User: The target is a DnaJ domain-containing protein from Halanaerobium.

Target sequence: MHDDQLTPENIIKAAEILKLKNKESLLDIKNKYRSLAKKWHPDSCKEKQKDCEEKIREISWAYNIIKNYCQNYLYDFKKGEIIDNLPRDIQAQEKLKRQFKKGSLWS

Starting minibinder: NARRILRRRLRQFRRNILVVVNPDDPDAEIDEEEEELDADGQLAASRRLRRSLSPKDRSIFDFMFRIPMEDVAAAIAAQ

Predicted complex (target, then binder):
């Protein structure tokens, strides 16, 4: 895999190959890769060996593209963007804090 | 050149195979010193990993190991 393959078209294709939803955690991406790799392994694969090998090659290509995308993702460290991308329960806690602004006792 | 491509593919392979064969520790790291090894060192590291696996996981390893080796062969043929 090369960094010059990090294009929108390849990322979309890679996500389709890995069957990723619109939002996925890194752990879920790894779990989908693992599941597909085991599915297309010759011991589990019900197709011709050459077809299983091509699937594994395709899945491996896709995983490398997605890893590269995630590794180079530009996180936005503005407060609103951080809150919007926190896990659901933590995000809810932060939104409650906005209603009851906690100031420094000694500011 | 073919040695630089082989080095990169073997590193990438070891990172990926750990996701498949080590599901109890999906965040297991490749040793940082191993990342800096040349192509011969990367191959040796891959063989060491293989020896540490169960027979079932070695079968998965061997099947998926062919991908980086075929990529190197293709790169040599293209030069």
């Amino acid at each position: 895999m090369h960094d010059d393959q990090l294009t929108p078209e390849n990322i979309i294709k890679a996500a389709e190959i890995l069957k990723l939803k619109n939002k996925e955690s890194l752990l879920d991406i790894k779990n989908k890769y693992r599941s597909l790799a085991k599915k297309w392994h010759p011991d589990s694969c019900k197709e011709k060996q050459k077809d299983c090998e091509e699937k594994i090659r395709e899945i491996s290509w896709a995983y490398n593209i997605i890893k590269n995308y995630c590794q180079n993702y530009l996180y936005d460290f503005k407060k609103g963007e951080i809150i919007d991308n926190l896990p659901r329960d933590i995000q809810a806690q932060e939104k409650l804090k906005r209603q009851f602004k906690k100031g420094s006792l000694w500011s | 050149n073919a040695r630089r491509i082989l080095r990169r593919r073997l590193r990438q392979f070891r990172r990926n195979i750990l996701v498949v064969v080590n599901p109890d520790d999906p965040d297991a790291e490749i040793d940082e010193e191993e990342e800096e090894l040349d192509a011969d060192g990367q191959l040796a590291a891959s063989r060491r990993l293989r020896r540490s696996l169960s027979p079932k996981d070695r079968s998965i390893f061997d099947f998926m190991f062919r991908i980086p080796m075929e990529d190197v062969a293709a790169a040599i043929a293209a030069q």

Expert: Every structure and binding outcome here comes from computation, not experiment.

User: The first step changes binder arginine 9 to tryptophan, valine 20 to aspartate and phenylalanine 63 to threonine. What happens?

Expert: Arg9 has no steady contact. Val20 rests on target Tyr33, Ala37 and Lys38, and Phe63 on His41, Pro42, Glu53 and Ile56. Predicted affinity decreases, and the variant cannot be placed reliably. Losing two greasy contacts may be responsible. The start remains the parent, the design to beat.

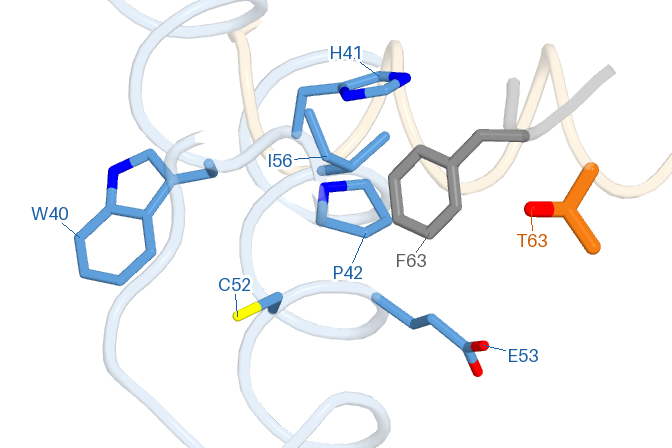
Phenylalanine 63 to threonine, overlaid on the parent's pose near target His41, Pro42 and Ile56, with the old side chain gray, the new orange and the target blue. Only one of the repeated predictions is pictured each time, with dashes for its possible hydrogen bonds; the discussion ignores those that don't recur across predictions.

User: What about proline 23 to aspartate, aspartate 57 to glycine and isoleucine 60 to methionine?

Expert: Pro23 leans on target Arg34, Ile60 meets His41, and Asp57 has no partner. The variant scores above the parent and replaces it. Asp23 forms a salt bridge with target Lys38, while flexible Met60 spans Lys38 and His41. Either could explain the gain.

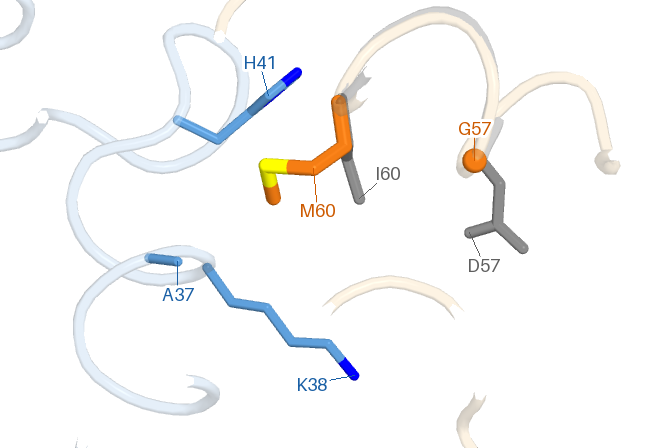
Isoleucine 60 to methionine and aspartate 57 to glycine, with target Ala37, Lys38 and His41.

User: And alanine 28 to valine, isoleucine 30 to valine and arginine 58 to glutamine?

Expert: None of these binder residues steadily touches the target. Predicted affinity is much higher, making this the parent. The replacements make no steady contact either. Binder Phe63 gains target Trp40, but hydrogen bonds are lost elsewhere, so the contacts leave the gain unexplained.

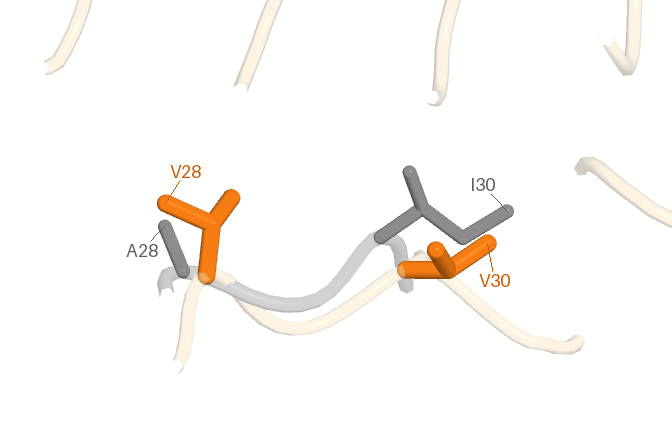
Alanine 28 to valine and isoleucine 30 to valine, with no target residue nearby.

User: How do valine 19 to isoleucine, proline 26 to aspartate and methionine 60 to tryptophan fare?

Expert: Val19 contacts target Lys30, Tyr33 and Arg34. Pro26 touches Leu27 and hydrogen-bonds to Lys30 through its backbone, and Met60 covers Lys38 and His41. Predicted affinity decreases sharply, with no trustworthy pose. Added bulk or a looser loop might be the cause.

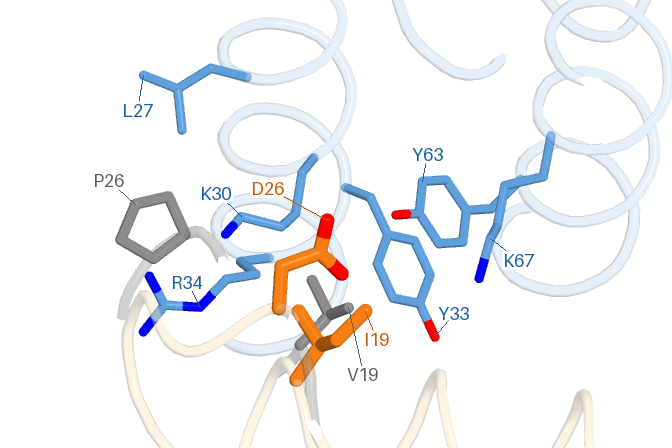
Valine 19 to isoleucine and proline 26 to aspartate, near target Leu27, Lys30 and Tyr33.

User: What does proline 68 to methionine do alone?

Expert: Pro68, in the binder's fourth helix, has no steady partner. Predicted affinity increases, and this becomes the parent. Met68 also stays off the target, but binder Met60 gains target Ala37 and Ile67 gains Glu53, while Phe63 loses Trp40. Proline disrupts helical hydrogen bonding, so removing it plausibly steadies this contact-rich helix.

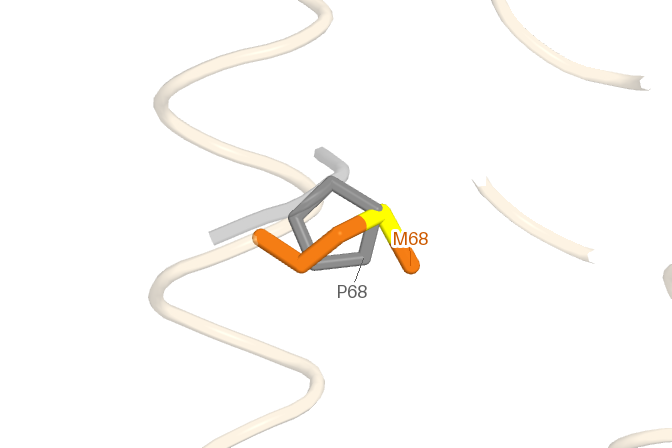
Proline 68 to methionine, with no target residue nearby.

User: What about aspartate 27 to glutamate, serine 59 to tryptophan and phenylalanine 63 to tyrosine?

Expert: Asp27 pairs with target Lys30, Ser59 hydrogen-bonds to His41, and Phe63 covers His41, Pro42, Glu53 and Ile56. This scores below the parent, which stays. Trp59 reaches target His41, Pro42 and Asp43, but Glu27 loses the salt bridge and Tyr63 misses Ile56. Those losses probably outweigh the additions.

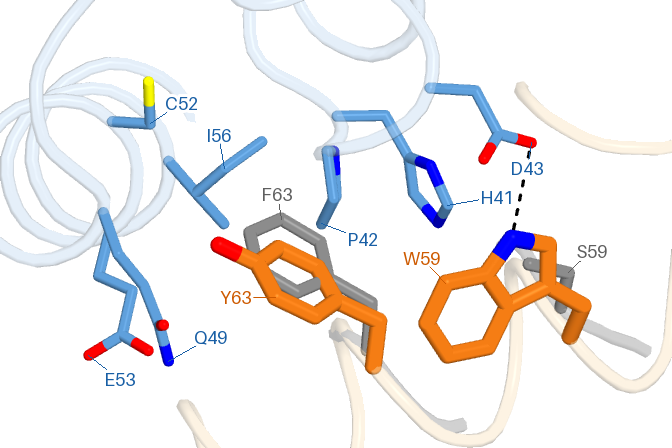
Phenylalanine 63 to tyrosine and serine 59 to tryptophan, around target His41, Pro42 and Asp43.

User: And asparagine 22 to valine, proline 26 to valine and glutamate 70 to arginine?

Expert: Asn22 grazes target Arg34, Pro26 holds Leu27 and Lys30, and Glu70 pairs with Arg57 beside the like-charged Glu53. Predicted affinity is far lower. Val22 bonds to Arg34 through its backbone and Arg70 pairs with Glu53, but Val26 only brushes Lys30. Losing the rigid proline or the Arg57 bridge may be costly.

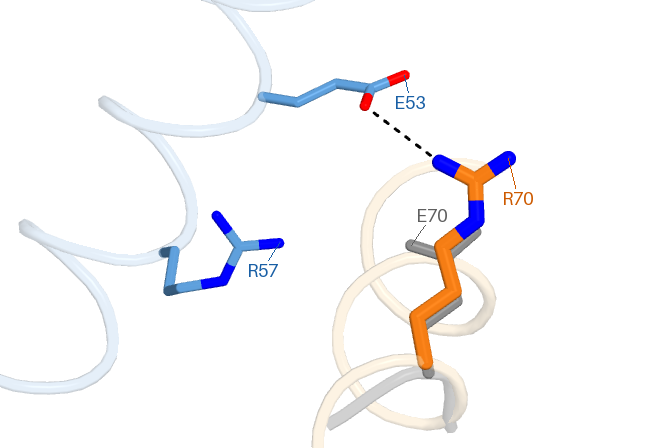
Glutamate 70 to arginine, with target Glu53 and Arg57.

User: Suppose the edits are valine 20 to tyrosine, aspartate 23 to tyrosine and methionine 60 to tyrosine?

Expert: Val20 sits on target Tyr33 and Ala37, Asp23 now bridges Arg34 and Lys38, and Met60 covers Ala37, Lys38 and His41. The result scores far below the parent. Tyr20 shifts to Ala37 and Lys38, Tyr23 loses both bridges, and Tyr60 keeps only His41. Neutral rings seem poor substitutes on this positively charged stretch.

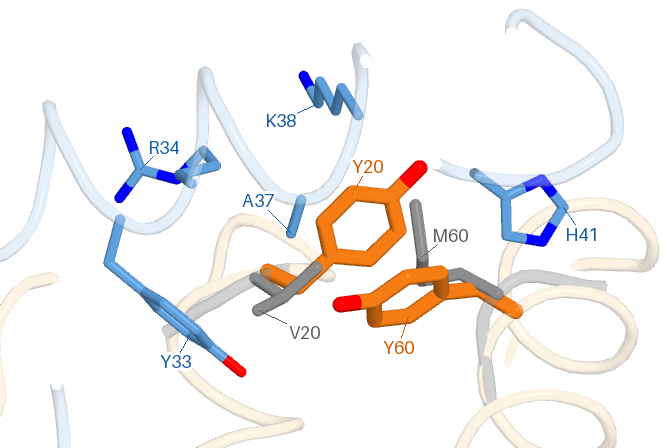
Valine 20 to tyrosine and methionine 60 to tyrosine, along target Tyr33, Ala37, Lys38 and His41.

User: What follows from asparagine 16 to glycine, phenylalanine 63 to isoleucine and aspartate 71 to glutamine?

Expert: Asn16 lies against target Tyr33 and Tyr63 and hydrogen-bonds to Asn64 and Lys67. Phe63 spans His41, Pro42, Glu53 and Ile56, and Asp71 pairs with Arg57. Predicted affinity decreases greatly. Gly16 loses the hydrogen bonds, Ile63 keeps just His41 and Pro42, and Gln71 loses the bridge. All three may contribute.

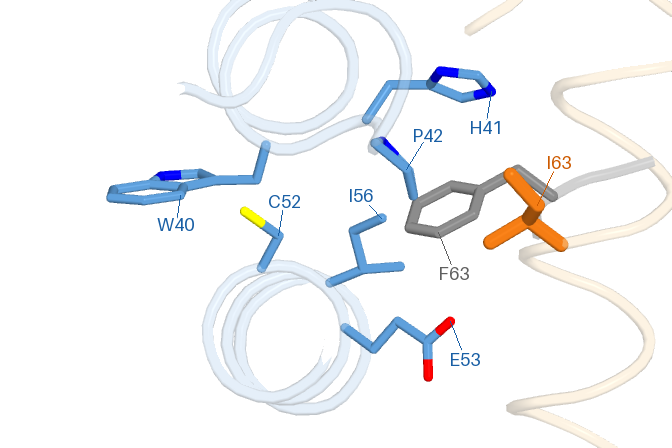
Phenylalanine 63 to isoleucine, among target His41, Pro42, Glu53 and Ile56.

User: How about proline 26 to glutamate, valine 30 to alanine and methionine 60 to isoleucine?

Expert: Pro26 meets target Leu27 and Lys30, Val30 has no partner, and Met60 covers Ala37, Lys38 and His41. Predicted affinity is lower. Glu26 loses steady contact, Ala30 gains none, and Ile60 keeps only His41. Once again, the binder's loop may need its proline.

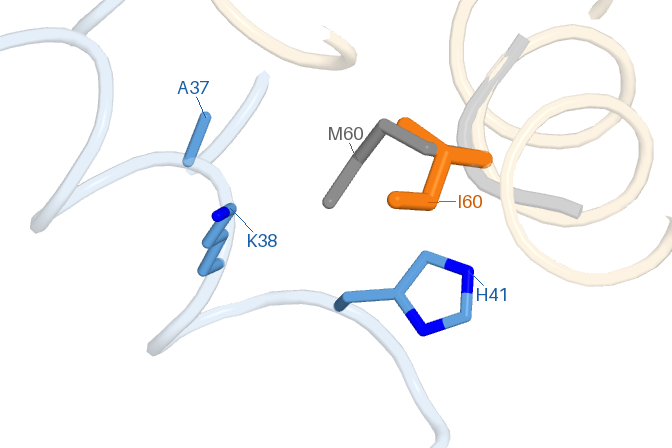
Methionine 60 to isoleucine, beside target Ala37, Lys38 and His41.

User: And serine 46 to alanine?

Expert: Ser46, in the binder's third helix, has no steady target contact. The variant scores level with the parent and is not kept. Ala46 makes no contact either, which likely explains the indifference.

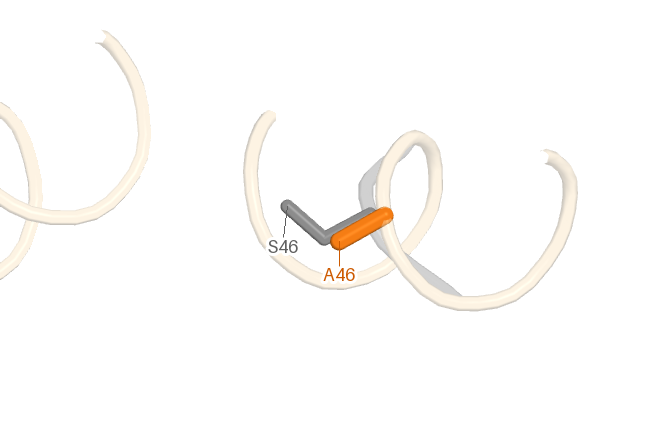
Serine 46 to alanine, with no target residue nearby.

User: What about glutamine 12 to arginine?

Expert: Gln12 touches and hydrogen-bonds to target Asn64. Predicted affinity is essentially unchanged, so the parent stays. Arg12 still touches Asn64 but trades the hydrogen bond for a salt bridge with target Asp4, apparently an even exchange.

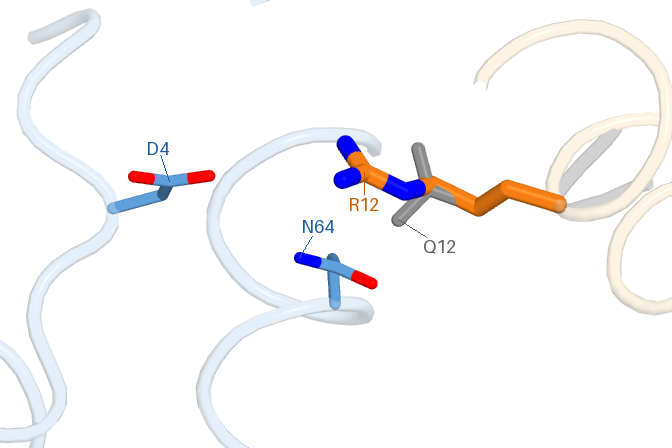
Glutamine 12 to arginine, with target Asp4 and Asn64.

User: And methionine 60 to isoleucine, glutamate 70 to glutamine and alanine 74 to arginine?

Expert: Met60 covers target Ala37, Lys38 and His41, Glu70 lies between Arg57 and Glu53, and Ala74 has no partner. This scores about the same, leaving the parent in place. Ile60 keeps only His41, Gln70 hydrogen-bonds to Arg57, and Arg74 brings a like charge near Arg57. Relieving repulsion with Glu53 may offset these costs, or Ile60 may simply be tolerable.

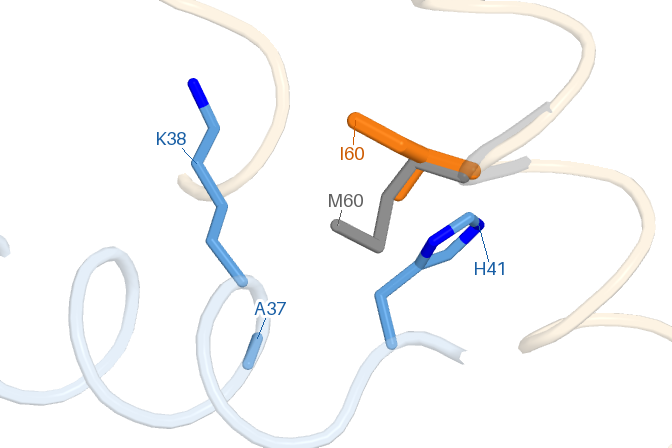
Methionine 60 to isoleucine, near target Ala37, Lys38 and His41.

User: What happens with asparagine 16 to aspartate, methionine 60 to tryptophan and methionine 64 to phenylalanine?

Expert: Asn16 contacts target Tyr33, Tyr63, Asn64 and Lys67. Met60 covers its usual three partners, and Met64 rests on Ile56. Predicted affinity is much lower. Asp16 bridges to Lys67 but loses Tyr33 and Asn64. Both rings keep their predecessors' partners, yet binder Asp23 loses Arg34 and Ser59 loses His41, so their bulk may disturb the fit.

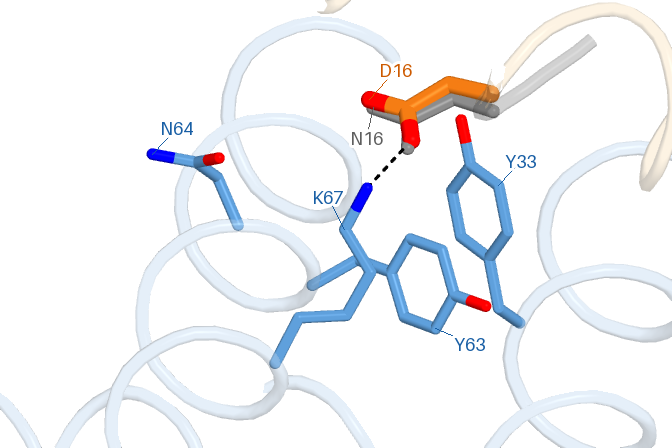
Asparagine 16 to aspartate, with target Tyr33, Tyr63, Asn64 and Lys67.

User: How does valine 19 to aspartate fare?

Expert: Val19 lies on target Lys30 and Tyr33, its backbone bonded to Arg34. Predicted affinity holds steady, and the parent remains. Asp19 loses Tyr33 but hydrogen-bonds to target Tyr63 and pairs with Lys67. Polar gains seem to balance the lost packing.

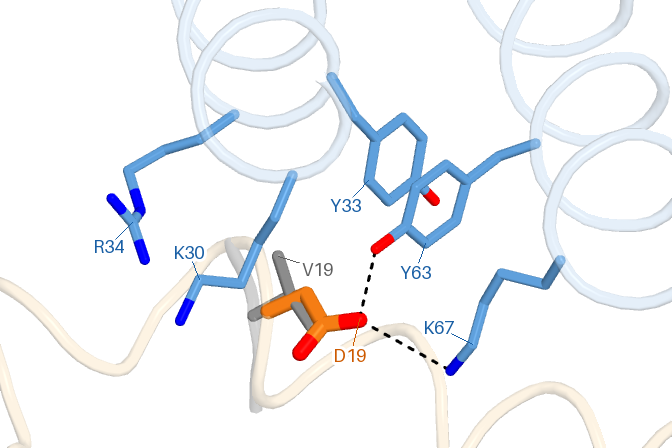
Valine 19 to aspartate, among target Lys30, Tyr33, Tyr63 and Lys67.

User: And methionine 64 to serine?

Expert: Met64 rests on target Ile56. The variant scores far below the parent. Ser64 hardly reaches Ile56, while binder Ser59 loses its bond to His41 and Met60 loses Ala37. A small polar side chain probably leaves a hydrophobic gap.

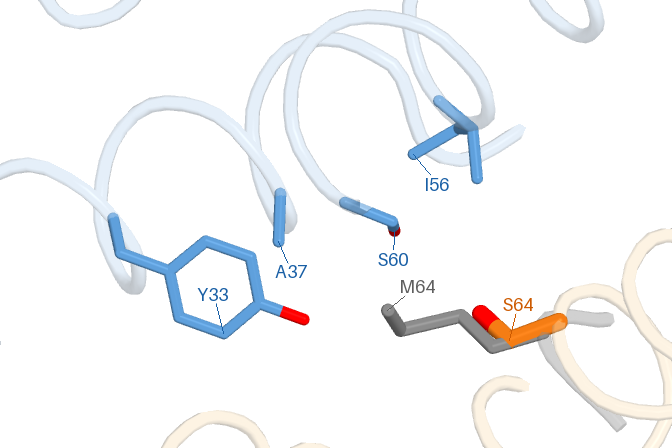
Methionine 64 to serine, near target Ala37 and Ile56.

User: Which design is best overall, and what does this target want?

Expert: The parent from the fifth step scores far above the start, with a confidently predicted interface. It carries Asp23, Val28, Val30, Gly57, Gln58, Met60 and Met68.

Final sequence: NARRILRRRLRQFRRNILVVVNDDDPDVEVDEEEEELDADGQLAASRRLRRSLSPKGQSMFDFMFRIMMEDVAAAIAAQ

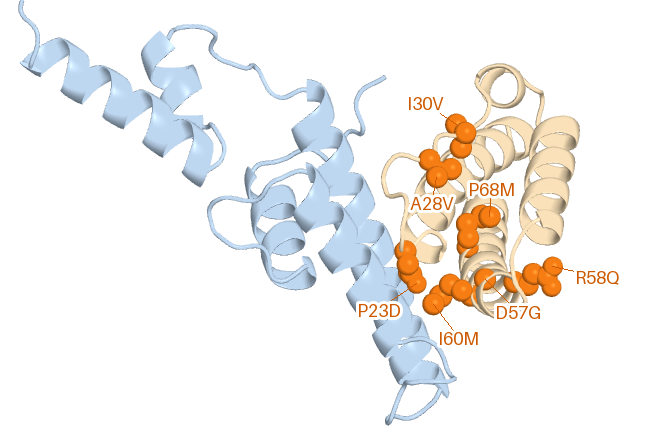
The final complex, with the target pale blue, the binder pale orange and the changed side chains as orange spheres.

The predictions favor hydrophobic binder side chains over target Ala37, His41, Pro42 and Ile56: Val20, Met60, Phe63, Met64 and Ile67. Around these, they favor binder Asp23 facing Arg34 and Lys38, Asp27 facing Lys30, and Asp71 facing Arg57, along with Pro26 in the loop and Asn16 bonding to target Asn64 and Lys67. Most of these preferences are inferred from grouped edits. Binder positions 12, 19 and 46 accept the substitutions tried.

Single edits argue against serine at binder position 64 and proline at 68. Less certainly, the predictions discourage aromatic rings at binder position 60 and replacing Pro26 or Phe63.